# Fitting a helical minibinder to a Cupriavidus DUF2795 protein

An isoleucine offered a greasy foothold among the mostly polar and charged residues of this site on a DUF2795 domain-containing protein from Cupriavidus. The binder was a 91-residue miniprotein. All structures and effects described here were computed, with predicted complexes judged at their interface, and none was measured.

Target sequence: MTTRTKQDHGTRSQAGEQGGKSGGGEDTGMPNPIELQRALKGVDYPASRDQLLDKAREAGADASITEALEGIPDREYEDPAQVSEAVAHKR

Starting binder: NNSDDENKRIIRVLGSIAEAFKEEVEELKGSVGDEDFEEKKEDLREDITIYANVLKRYMAAAAKNGNAEIAKDFRKVLKKFEELLDILDSI

This is the structural model for those sequences.
Amino acid sequence: MTTRTKQDHGTRSQAGEQGGKSGGGEDTGMPNPIELQRALKGVDYPASRDQLLDKAREAGADASITEALEGIPDREYEDPAQVSEAVAHKR
Amino acid sequence: NNSDDENKRIIRVLGSIAEAFKEEVEELKGSVGDEDFEEKKEDLREDITIYANVLKRYMAAAAKNGNAEIAKDFRKVLKKFEELLDILDSI
């Protein structure tokens, strides 16, 4: 029982304040692409990494999403599919 | 030409996103009658529509570049998103 093969890294429980009901409260590391899309709703594409981060922070995105966005290449993204691909491709 | 490898990665990511939306649609079907059902349905429709429009652009660009097999692969994924929209319209 001492081994945590489900592995978590301490990112957990972002406040139940947000009304985004779809799953919130999970503490595992991979961002849900739907949660990512919701955090970036209204972004004007093409968008830079910094613009994506600003939008996600305005939307109140949890740390897993902002950390994932911080890890993508610093380039212009033409649409949300490119952002999701970059997030999935890291690591 | 570099777009073939990039397009294949985008197709794979969009296929995974289609599966995530399919699970959300399945959950929504189980919540018919809940107070927030119509709001959840409209939110999900908006999210799915964003990606359907992205897929239409990728499909058209691939066809314009003469990449018929890539365009066909985008169309297969687009069809999955369109089927999800049809389900939402039926519930």

In the starting model, the binder's first helix ran from the target's Ile34 and Pro33 across to its Ala81, Ser84 and Glu85. The second helix set acidic side chains against the target's Arg38 and Lys41, and reached past its Gln37 to Asp79. Each mutant was compared with the template, meaning the best design up to that point.

## The charged ends of the site

The first mutant carried lysine in place of Val13 and asparagine in place of Asp47, and predicted affinity fell sharply. No reliable pose emerged. Val13 had rested against the target's Ser84 and Glu85, while Asp47 had formed salt bridges with its Arg38 and Lys41. A long, charged lysine may fit poorly in the valine's spot, and neutral asparagine cannot form salt bridges, so either could have been responsible.

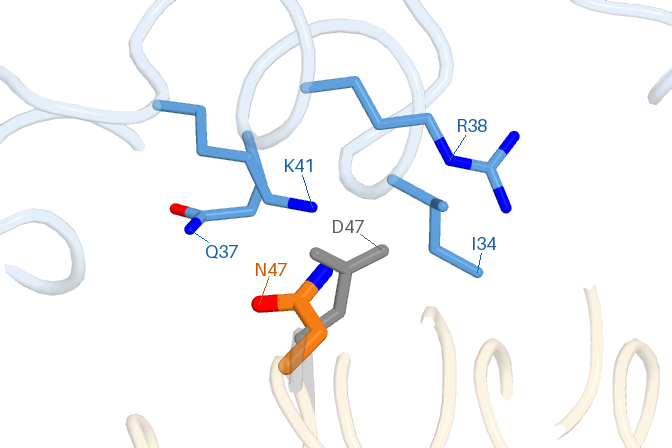
Asparagine in place of Asp47, overlaid on the template's pose near the target's Gln37, Arg38 and Lys41, with the old side chain gray, the new one orange and target residues blue. Here and below, any dashes link polar atoms that lie close in one sampled model; the text follows the consensus of the predictions, so the two can differ.

With glutamate in place of both Arg9 and Asp47, predicted binding was weaker. Position 9 still touched the target's Glu85, but a salt bridge had become a meeting of two acids. The longer Glu47 kept its bridge to the target's Arg38 while losing Lys41 and Gln37. Both changes plausibly worsened the charge pairing.

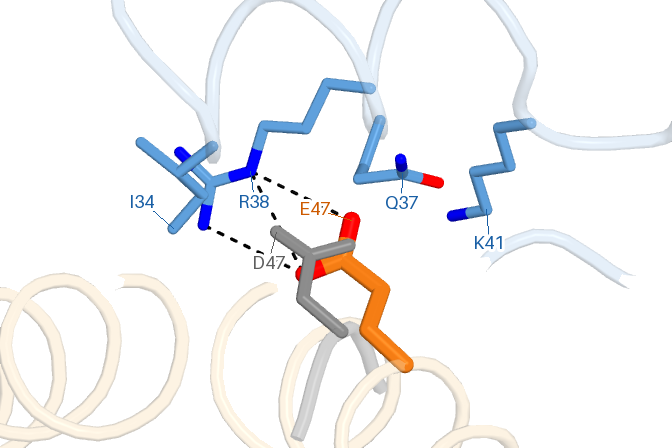
Glutamate in place of Asp47, with the target's Gln37, Arg38 and Lys41.

Phenylalanine in place of Ile10, together with aspartate in place of Glu24, brought a large fall in predicted affinity. The ring added the target's Ala81 to the existing contact with Glu85, but the binder's Leu14 lost Ala81 and its Arg9 lost Glu85 altogether. The shorter Asp24 only grazed the target's Ile34 and no longer paired with Arg38. A new bridge from the binder's Asp43 to the target's Lys41 evidently did not compensate.

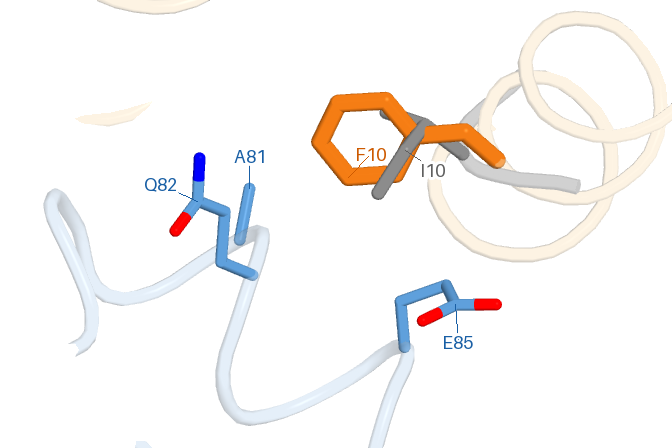
Phenylalanine in place of Ile10 near the target's Ala81, Gln82 and Glu85, with the template overlaid on the new pose.

## Around the target's Ile34 and Asp79

Predicted binding was far weaker with tryptophan in place of Ala20 and valine in place of Tyr58. The complex could not be modelled with confidence. Ala20 had sat against the target's Ile34, where an indole may have had no room. Valine, meanwhile, could not reproduce the tyrosine's hydrogen bonds to the target's Asp79 and Gln82.

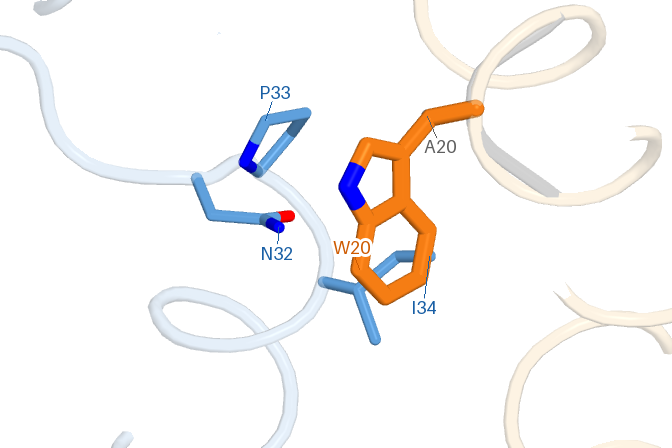
Tryptophan in place of Ala20, overlaid on the template's pose beside the target's Asn32, Pro33 and Ile34.

Next came aspartate in place of Glu24 with methionine in place of Tyr58, and predicted affinity again fell steeply. Without a trustworthy pose, only the old contacts offered clues. Aspartate has less reach toward the target's Ile34 and Arg38, and methionine has no hydroxyl to offer its Asp79, so both ends of the interface may have loosened.

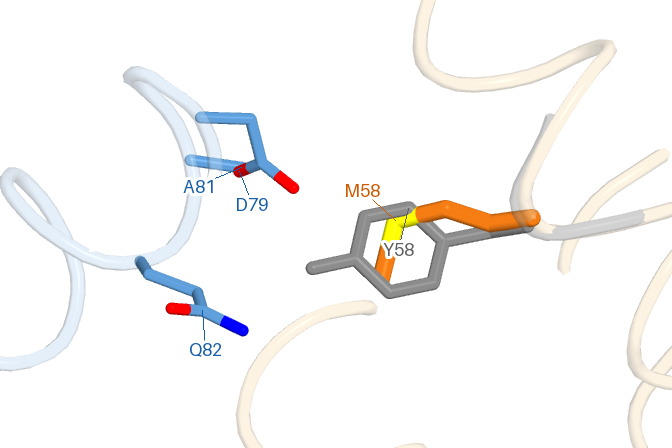
Methionine in place of Tyr58, overlaid on the template's pose near the target's Asp79, Ala81 and Gln82.

Tyrosine in place of both Glu24 and Val54 left predicted affinity about level. Tyr24 gave up the bridge to the target's Arg38, but kept Ile34 and hydrogen-bonded to Asn32 and Glu35. Tyr54 lay on the target's Asp79 and Pro80, as the valine had. Position 24 thus seemed able to do without a charge, given other contacts. The starting design remained the template.

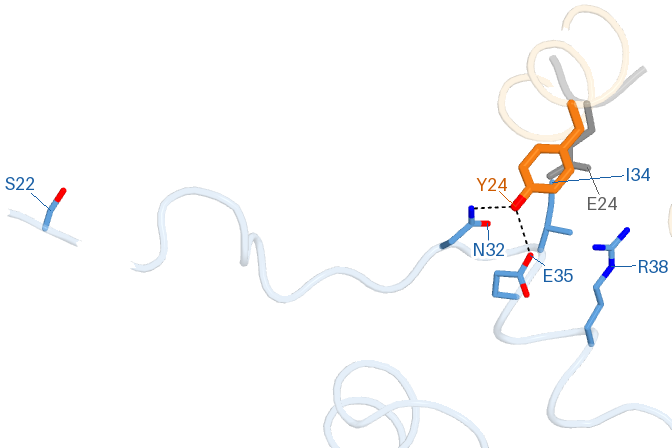
Tyrosine in place of Glu24, with the target's Asn32, Ile34, Glu35 and Arg38.

A mutant with phenylalanine in place of Ile17 and isoleucine in place of Ala20 had much weaker predicted binding. Position 17 traded the target's Pro33 for Gln37, and position 20 stayed on Ile34. Enlarging side chains on neighboring helical turns may have crowded this patch, although the contacts alone did not account for so large a loss.

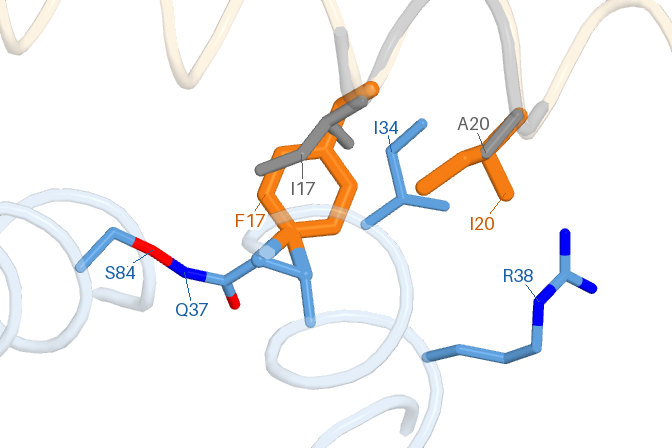
Phenylalanine in place of Ile17 and isoleucine in place of Ala20 near the target's Ile34, Gln37 and Arg38, with the template overlaid on the new pose.

## The rim of the interface and its charge pairs

Predicted affinity rose with tyrosine in place of Ser16 and glutamate in place of Asp43. The serine had made no lasting contact, whereas the ring lay against the target's Met30 and Pro33, both good nonpolar partners for an aromatic face. Asp43 had only brushed the target's Lys41, and the longer Glu43 reached Arg38. Either could have helped, and the binder's Val54 slipped off the target's Pro80 without cancelling the gain. This mutant became the template.

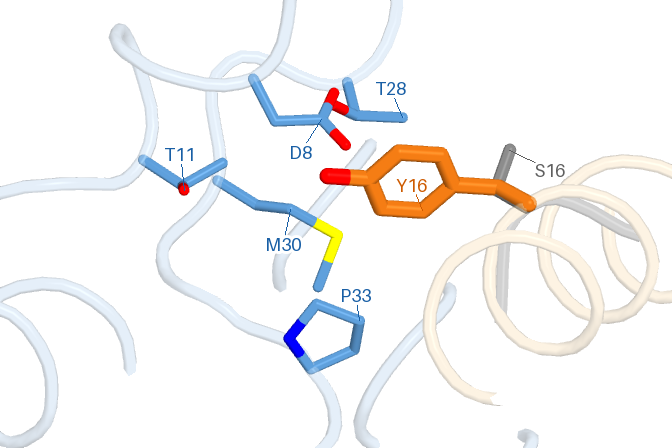
Tyrosine in place of Ser16 near the target's Thr28, Met30 and Pro33, with the earlier binder overlaid on the new pose.

Threonine in place of Arg9, paired with lysine in place of Arg57, made predicted binding weaker. Thr9 touched the target's Glu85 but could not form the salt bridge. Lys57 gained a bridge to the target's Asp79, which the arginine had scarcely reached. However, the pose shifted, and the binder's Val13, Tyr16 and Glu24 came away from the target's Glu85, Met30 and Ile34, respectively. Arg9 may have helped hold the first helix in place.

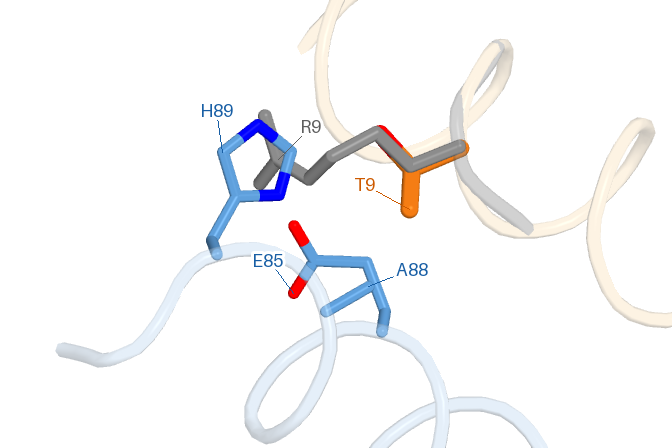
Threonine in place of Arg9 near the target's Glu85, Ala88 and His89, with the template overlaid on the new pose.

With asparagine in place of Asp47 and alanine in place of Tyr58, predicted affinity fell a long way. Asn47 touched the target's Gln37 but lacked the bridge to Arg38. Ala58 made no stable contact where the tyrosine had bonded to the target's Asp79 and Gln82. The second helix had lost polar links at both ends, and their separate costs could not be told apart.

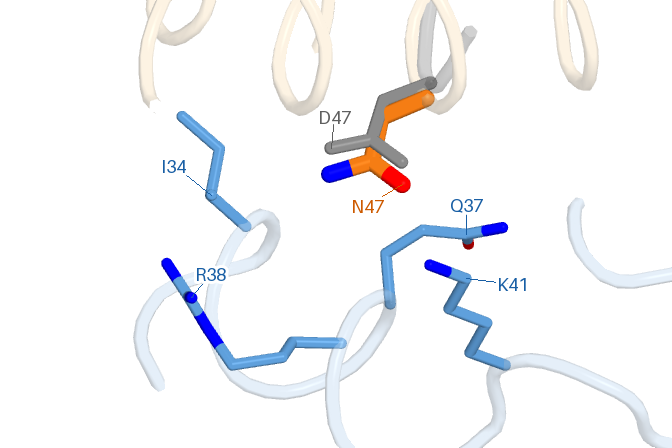
Asparagine in place of Asp47, with the target's Gln37, Arg38 and Lys41.

## The central face and its neighbors

Leucine in place of Gly15 and tyrosine in place of Phe21 gave stronger predicted binding. The contacts did not explain it: position 15 stayed clear of the target, position 21 stayed on the target's Ile34, and the binder's Tyr58 lost its hydrogen bond to the target's Gln82. Leucine favors a helix much more than glycine does, so a steadier first helix was one possibility. Both mutations were carried forward as the new template.

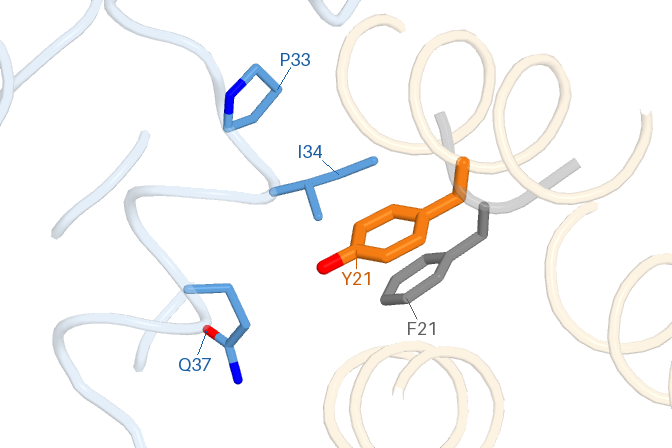
Tyrosine in place of Phe21, with the target's Pro33, Ile34 and Gln37.

Little changed in predicted affinity with tyrosine in place of Glu6 and phenylalanine in place of Tyr51. Position 6, previously without a steady partner, now touched the target's Glu85 and hydrogen-bonded to Arg75. Phe51 lost the hydrogen bond to the target's Gln37 but still lay against Gln37 and Pro80. Gains and losses may have balanced, or each may have been small.

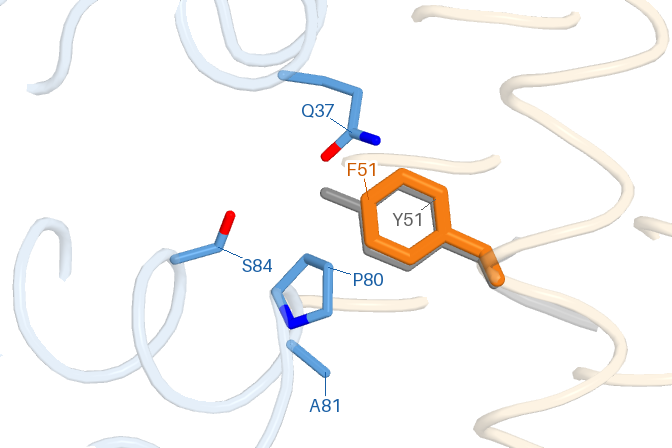
Phenylalanine in place of Tyr51, with the target's Gln37, Pro80, Ala81 and Ser84.

Tyrosine in place of Glu6, this time with valine in place of Ile17, also left predicted binding about the same. Tyr6 again met the target's Glu85, and Val17 settled on Pro33, which the isoleucine only skimmed in this template. The binder's Tyr51 and Tyr58 gained hydrogen bonds to the target's Ser84 and Gln82, while its Glu43 lost a bridge to Arg38. The added contacts brought no net benefit, and neither Tyr6 mutant was kept.

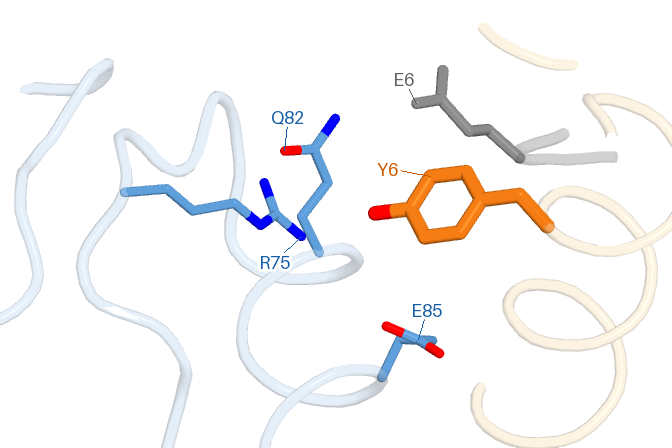
Tyrosine in place of Glu6, with the target's Arg75, Gln82 and Glu85.

Serine in place of Ala20 plus aspartate in place of Glu24 sent predicted affinity sharply down. No dependable pose was found. Both original residues had lain against the target's Ile34, so a more polar side chain at 20 and a shorter one at 24 probably gave it poorer nonpolar cover. Both replacements also favor helices less.

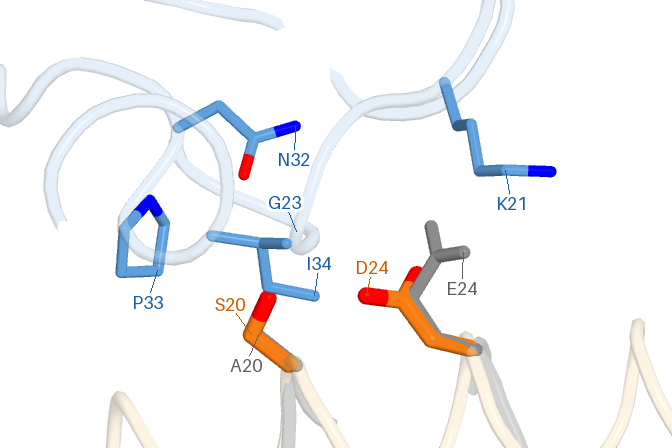
Serine in place of Ala20 and aspartate in place of Glu24, overlaid on the template's pose near the target's Asn32, Pro33 and Ile34.

Predicted binding held steady with leucine in place of Glu46 and phenylalanine in place of Tyr51. Leu46 hardly reached the target's Lys41, ending a salt bridge, and Phe51 again kept its packing on the target's Gln37 and Pro80 without the hydrogen bond. Both the bridge and the hydroxyl appeared dispensable.

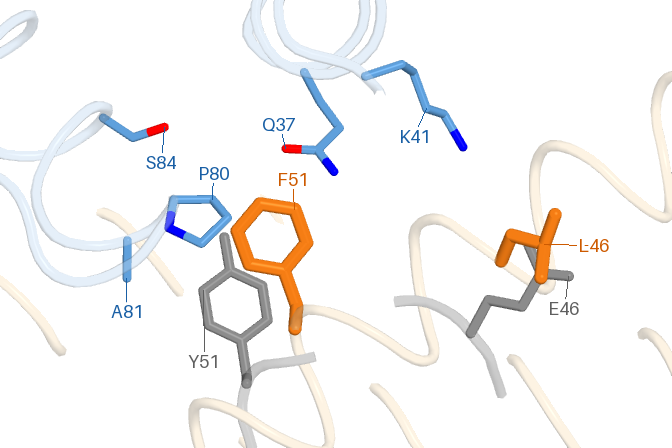
Phenylalanine in place of Tyr51 and leucine in place of Glu46, with the target's Gln37, Lys41 and Pro80.

## The target's loops and the binder's outer positions

Phenylalanine in place of Tyr16 and isoleucine in place of Val54 made no appreciable difference to predicted affinity. Phe16 retained the target's Met30 and Pro33 but lost Asp27, suggesting that the ring mattered more than its hydroxyl. Ile54 added the target's Pro80 to its contact with Asp79.

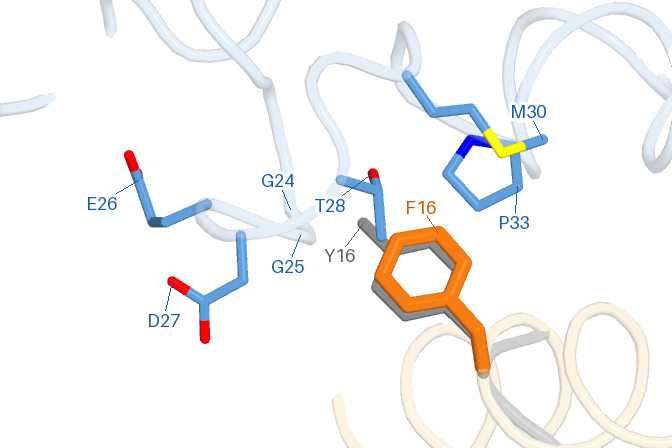
Phenylalanine in place of Tyr16, with the target's Asp27, Met30 and Pro33.

With valine in place of Glu23 and arginine in place of Lys40, predicted binding was essentially unchanged. Neither position made steady contact with the target before or after, which probably explained the indifference.

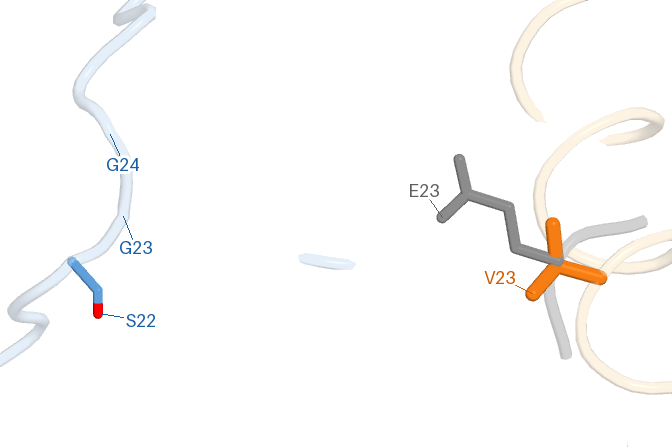
Valine in place of Glu23, with the target's Ser22, Gly23 and Gly24.

Arginine in place of Glu43, along with histidine in place of Arg57, left predicted affinity roughly where it was. Position 57 had no stable partner either way. At 43, a salt bridge with the target's Arg38 gave way to two positive charges close together. That tolerance suggested that the earlier gain owed more to Tyr16 than to Glu43, though neither was tried alone.

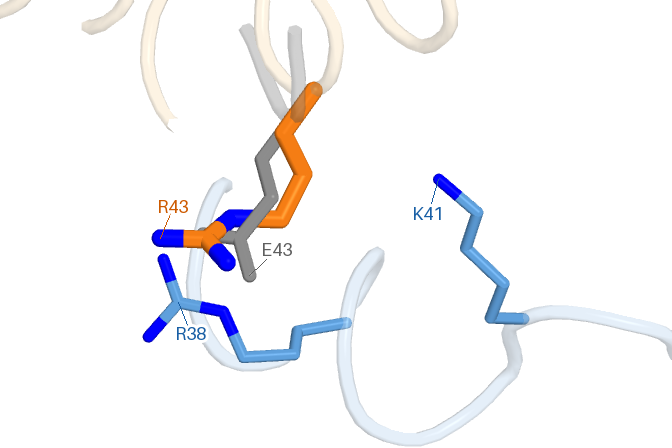
Arginine in place of Glu43, with the target's Arg38 and Lys41.

## What this target wants from a binder

The best design carried leucine in place of Gly15, tyrosine in place of Ser16, tyrosine in place of Phe21 and glutamate in place of Asp43. Its interface was modelled with confidence, and its predicted binding was far stronger than that of the starting design.

Best design: NNSDDENKRIIRVLLYIAEAYKEEVEELKGSVGDEDFEEKKEELREDITIYANVLKRYMAAAAKNGNAEIAKDFRKVLKKFEELLDILDSI

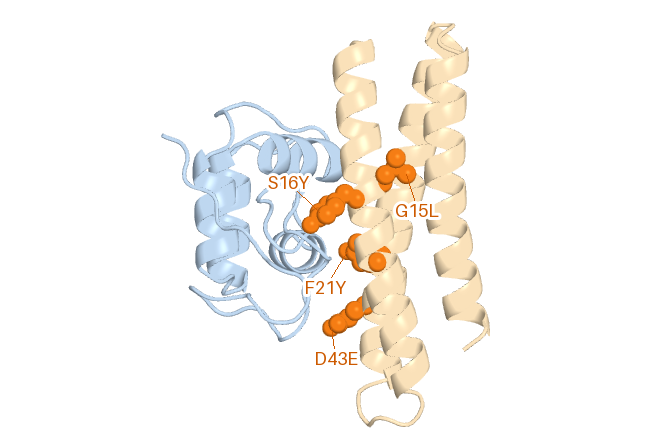
The whole final complex, with the target pale blue, the binder pale orange and side chains that differ from the start as orange spheres.

Because mutations came in pairs, the preferences at single positions remained inferences. On the first helix, the predictions favored an aromatic ring at 16 over the target's Met30 and Pro33. Around the target's Ile34, they favored alanine at 20, a ring at 21 and a side chain with reach, glutamate or tyrosine, at 24. Arg9 suited the target's Glu85, with aliphatic residues at 10, 13, 14 and 17 and helix-friendly leucine at 15.

On the second helix, the predictions favored Asp47 opposite the target's Arg38, either phenylalanine or tyrosine at 51 against its Gln37 and Pro80, and Tyr58 hydrogen-bonding to its Asp79. Binder positions 6, 23, 40, 43, 46 and 54 tolerated the substitutions tried.

The changes to avoid were replacing Arg9, Ala20, Asp47 or Tyr58, shortening Glu24 to aspartate, and putting phenylalanine at 10 or 17 or lysine at 13. Every mutant carrying one of them had weaker predicted binding.